Q: A proline sits just after the first methionine of this target, a PIN domain-containing protein from Alphaproteobacteria, and a nanobody is modelled against the surface around it.

The target is MPCVLDASAVLCLLFSEKGADMVEARLGDASISVVNYTEVLSKLVDRGLDAEEAIRDLSDLDITVLPVGQEVAEEAARLRGLSKEAGLSLGDRFCLALARGLGVPAVTTDRAWKDIAKSAGIKVELVR

The starting nanobody is EVQLVESGGGLVQAGGSLRLSCVASGITSPLEVVAWYRQPPGNERDWVATILFDNTNYADSVKGRFTVSRDNAKNTLYLQMNSLEPEDTATYYCWDVILDIWGQGTLVTVSS

How do they meet?

A: With each chain numbered sequentially, the nanobody's CDR2 lies by that proline, P2, and reaches the target's L102 and its strand from T64 to L66. CDR3 covers P67 and the start of the helix at Q70, while the framework adds contacts around E71 and G101. All structures and binding outcomes here are predictions, with nothing measured experimentally.

Q: What does T50S do in the nanobody's CDR2?

A: The mutant is a poorer predicted binder than the starting design, which remains the reference, meaning the best so far. Serine, like threonine, touches the target's L102 and hydrogen-bonds to its backbone, and the binder's V33 now meets L102 too. The missing methyl group probably makes for a looser fit against the leucine.

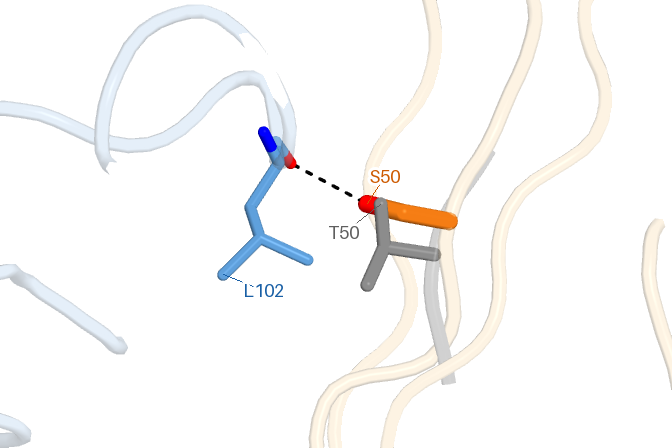
T50S beside the target's L102, with the old side chain in gray, the new one in orange and target residues in blue. Throughout, dashed lines are the polar contacts of just the one model drawn; the text goes by what most predictions agree on, which may be fewer bonds.

Q: And D100G, in CDR3?

A: It gives a poorer predicted binder. Aspartate rests on the target's G69 and hydrogen-bonds to the backbone of Q70 and E71, plausibly capping the free amide groups at the helix start. Glycine keeps no consistent contact, and the binder's W95 also loses its hold on E71.

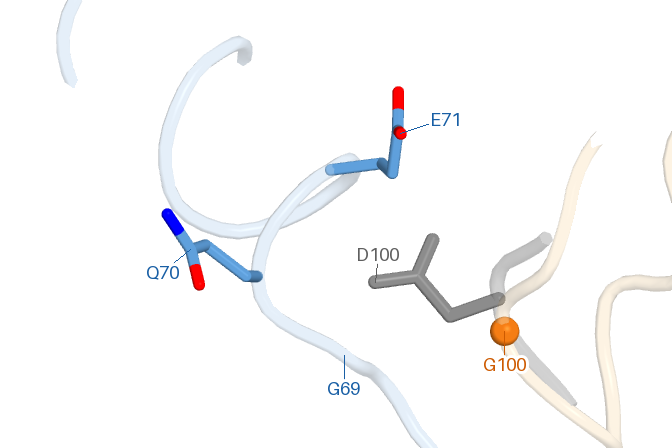
D100G with the target's G69, Q70 and E71.

Q: How does I98L, also in CDR3, fare?

A: The result is a poorer predicted binder. Both side chains lie against the target's P67, so the contacts do not explain the difference.

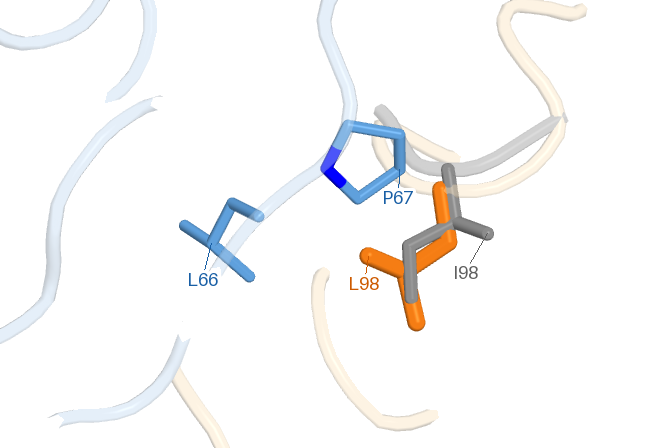
I98L near the target's L66 and P67.

Q: What about I98Y?

A: This mutant is a better predicted binder and becomes the reference. Tyrosine covers the target's L66 as well as P67, and its flat ring likely suits that nonpolar surface. Elsewhere the binder's V33 gains contact with L102, N57 with P2 and V97 with P67, while L52 leaves P2 and F53 leaves L66.

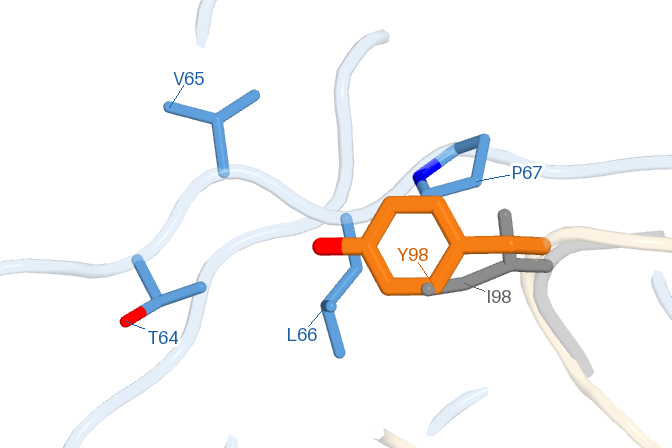
I98Y along the target's T64 to P67.

Q: What happens with T50W?

A: That makes a far poorer predicted binder. Threonine fits against the target's L102 and bonds to its backbone, whereas the tryptophan mutant cannot be placed reliably on the target. The indole is presumably too big for the space.

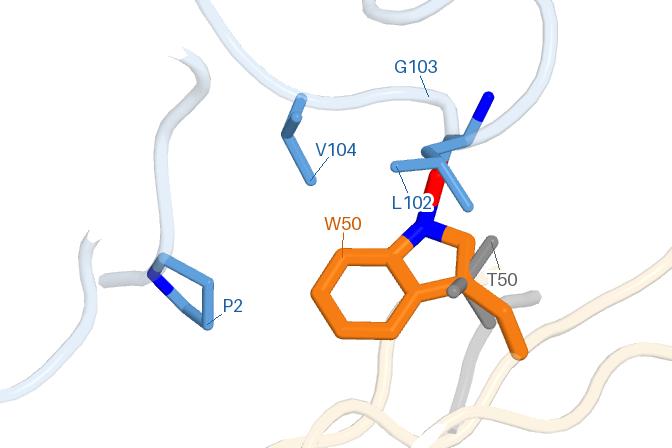
T50W with the target's P2, L102, G103 and V104.

Q: How does N57I, in CDR2, compare?

A: It is a far better predicted binder, and takes over as the reference. Asparagine touches the target's P2 and hydrogen-bonds to the backbone of G103. Isoleucine gives up that bond and nestles against both P2 and V104. The binder's L52 returns to P2, though W47 loses a hydrogen bond to the L102 backbone. Covering this hydrophobic patch seems to be worth more than the lost bonds.

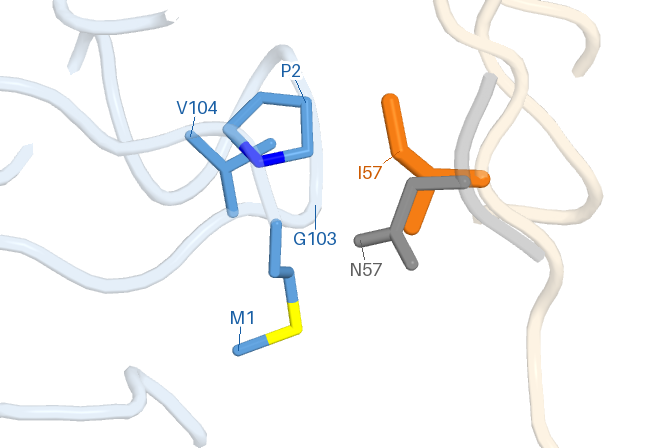
N57I among the target's M1, P2, G103 and V104.

Q: What comes of L52I, in the same loop?

A: The mutant is about as good a predicted binder as the reference, and is not carried forward. Leucine sits against the target's P2, while isoleucine only grazes P2, S31, L102 and V104. Gains elsewhere may compensate: the binder's V33 meets L66, I57 reaches M1, and W47 recovers its bond to the L102 backbone.

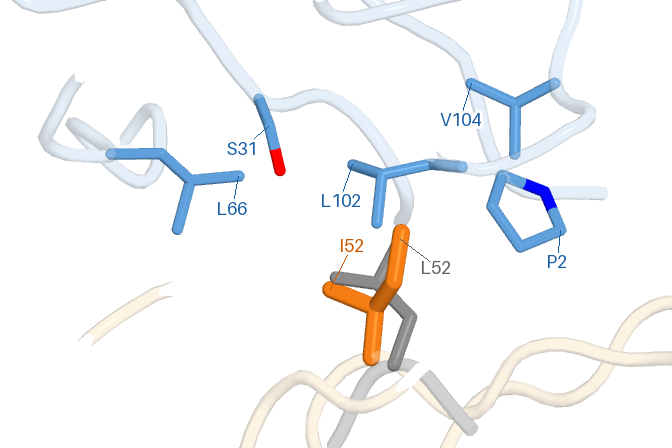
L52I with the target's P2, S31, L66, L102 and V104.

Q: And N55G, also in CDR2?

A: A far poorer predicted binder results. In the reference, asparagine leans on the target's P2, and with glycine no dependable arrangement of the complex emerges. Removing the side chain takes away that support and may loosen the loop.

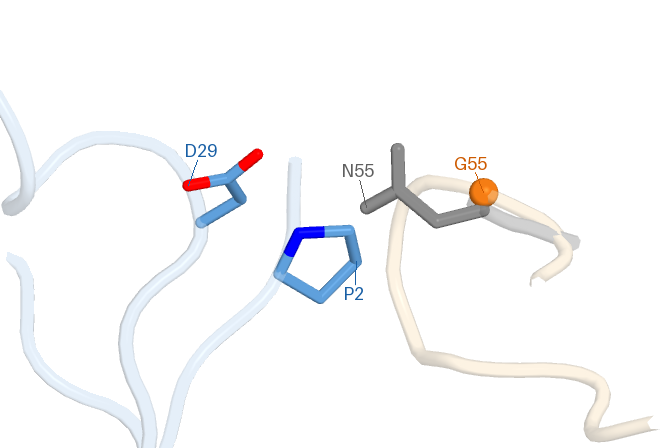
N55G laid onto the reference pose, near the target's P2 and D29.

Q: What does W95G do in CDR3?

A: It yields a far poorer predicted binder. Tryptophan spans the target's E71, V72 and G101, bridging two helices. Without it the nanobody's position becomes uncertain, probably because glycine leaves a large hollow in the interface.

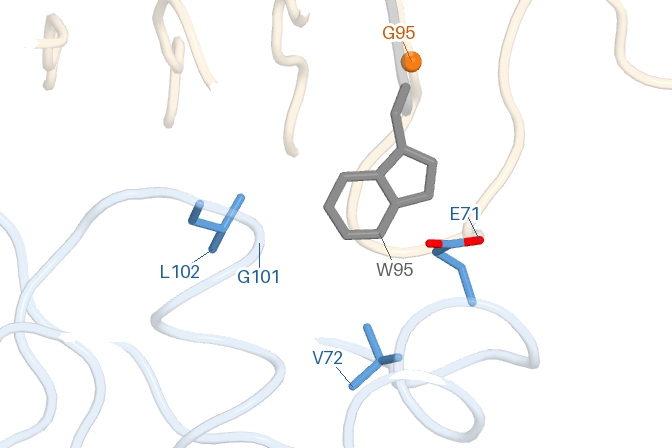
W95G laid onto the reference pose, with the target's E71, V72, G101 and L102.

Q: How about L52P?

A: With proline, the nanobody is a far poorer predicted binder. Where leucine contacts the target's P2, this mutant has no trustworthy docking to inspect. Proline restricts the backbone and lacks an amide hydrogen, so it may distort CDR2.

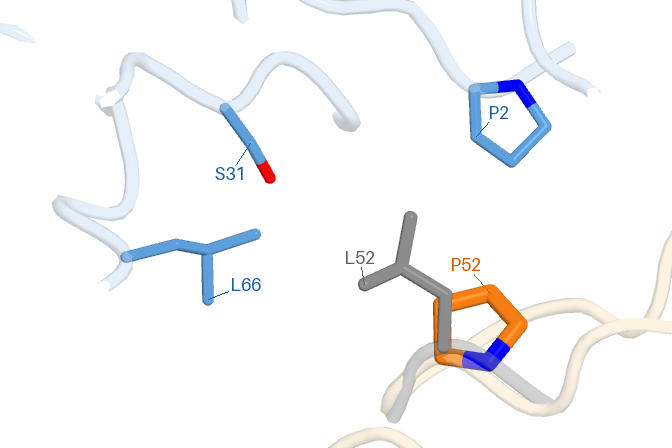
L52P laid onto the reference pose, by the target's P2, S31 and L66.

Q: What is the effect of T50Y?

A: This is a far poorer predicted binder. Threonine's snug contact and backbone bond at the target's L102 give way to an unresolved complex. Tyrosine has a hydroxyl too, but carries it on a ring that, like tryptophan's, probably has no room here.

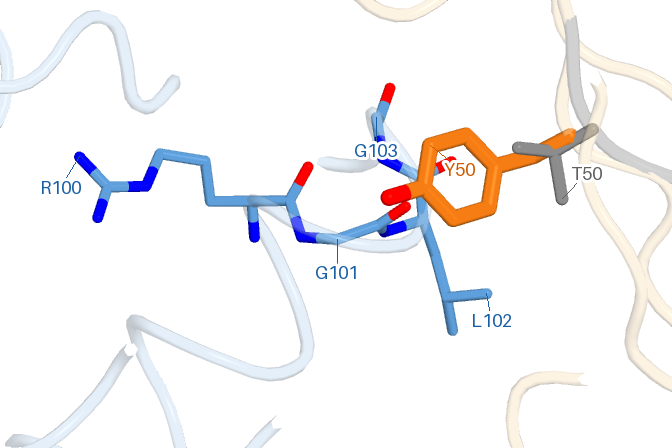
T50Y laid onto the reference pose, next to the target's R100 to G103.

Q: Where does N55K come out?

A: It is neither a better nor a poorer predicted binder to any clear degree, so asparagine stays. Lysine keeps the contact with the target's P2 and adds a salt bridge to D29. The cost of stripping water from the charges and ordering a flexible side chain may cancel the benefit.

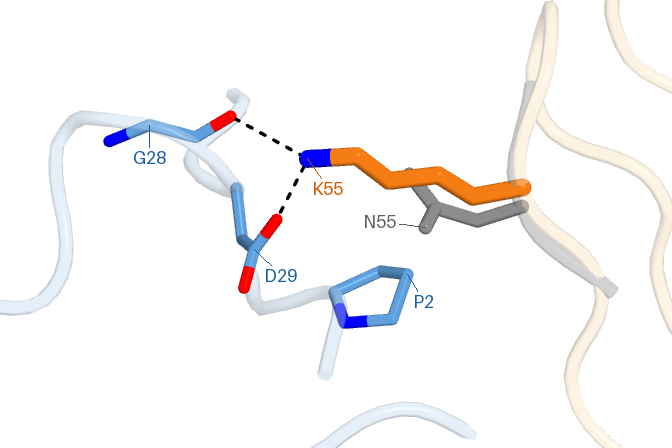
N55K with the target's P2, G28 and D29.

Q: What about Y98W?

A: The substitution leaves a poorer predicted binder. Tryptophan covers the target's L66 and P67 just as tyrosine does, but the binder's V97 loses contact with P67. The wider ring may displace its neighbour while reaching nothing new.

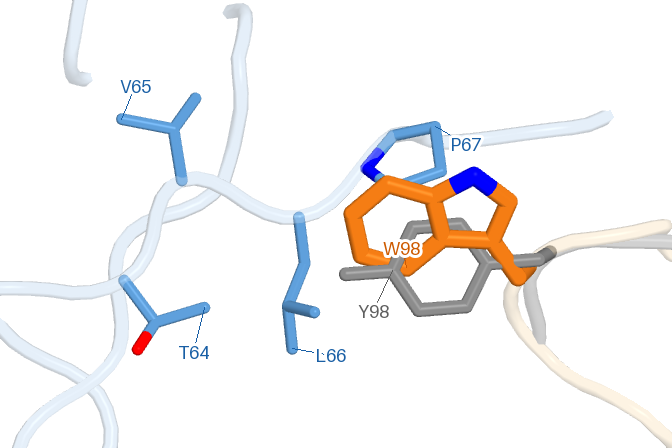
Y98W along the target's T64 to P67.

Q: And L52W?

A: Here the mutant is a poorer predicted binder. Leucine contacts only the target's P2, while tryptophan spreads over P2, D29, A30, S31 and T64. Much of that added surface is polar and may suit an indole badly, so a wider footprint need not help.

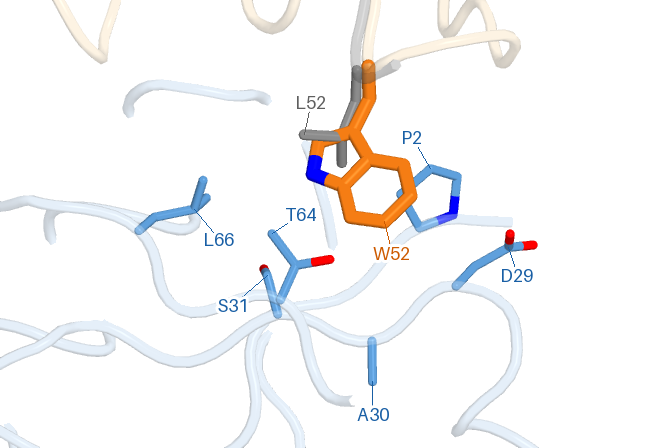
L52W with the target's P2, D29, A30, S31, T64 and L66.

Q: How does V97L, in CDR3, turn out?

A: It produces a better predicted binder, which is the new reference. Valine touches only the target's P67, whereas leucine also reaches the target's L66 and L98. One extra carbon apparently lets it fill a hydrophobic recess between strand and helix.

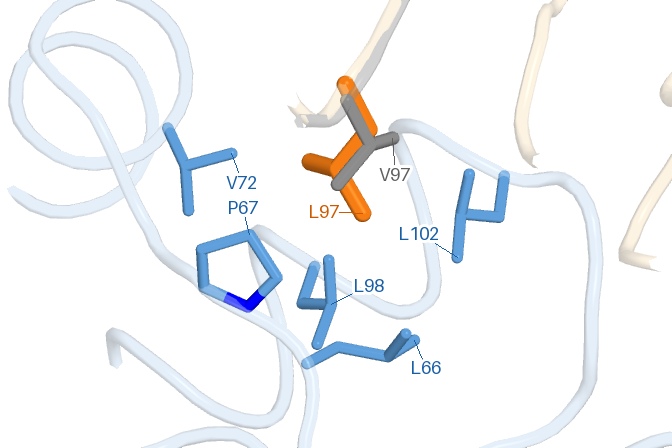
V97L among the target's L66, P67, V72, L98 and L102.

Q: What does L97A do?

A: Alanine makes it a far poorer predicted binder. Leucine engages the target's L66, P67 and L98, and the alanine mutant settles into no convincing position. A lone methyl group likely leaves that recess empty.

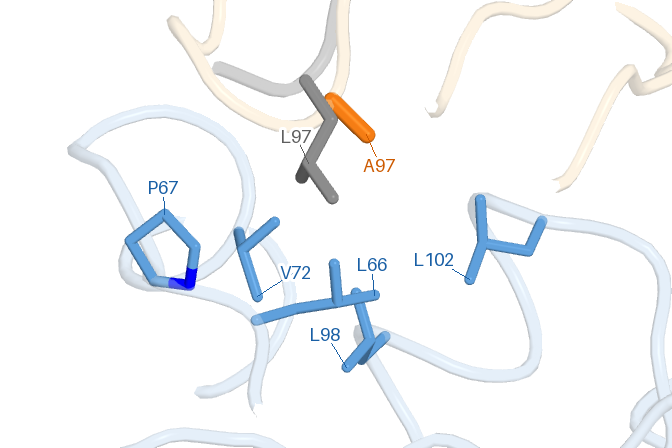
L97A laid onto the reference pose, with the target's L66, P67, V72, L98 and L102.

Q: Which design is best overall?

A: The one carrying I98Y, N57I and V97L. It is a far better predicted binder than the start, and its interface is modelled with confidence.

Its sequence is EVQLVESGGGLVQAGGSLRLSCVASGITSPLEVVAWYRQPPGNERDWVATILFDNTIYADSVKGRFTVSRDNAKNTLYLQMNSLEPEDTATYYCWDLYLDIWGQGTLVTVSS

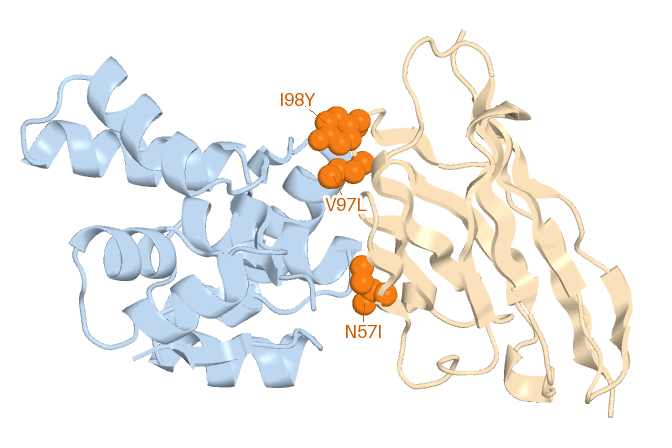
The final complex, with the target in pale blue, the nanobody in pale orange and the side chains that differ from the start as orange spheres.

Q: What does this target want from a binder?

A: The predictions favor well-fitted hydrophobic side chains on two patches. Around the target's P2 and V104, that means isoleucine at binder position 57, with leucine or isoleucine at 52. Around the target's L66 and P67, it means leucine at 97 and tyrosine at 98. The binder's W95 supplies bulk across the target's E71, V72 and G101.

They also favor two small polar residues that bond to the target's backbone: T50 at L102, and D100 at Q70 and E71. Position 55 accepts asparagine or lysine, with no clear predicted reward for the salt bridge.

They count against large rings or serine at 50, proline at 52, tryptophan at 52 or 98, leucine at 98, and trimming positions 55, 95 or 100 to glycine or 97 to alanine.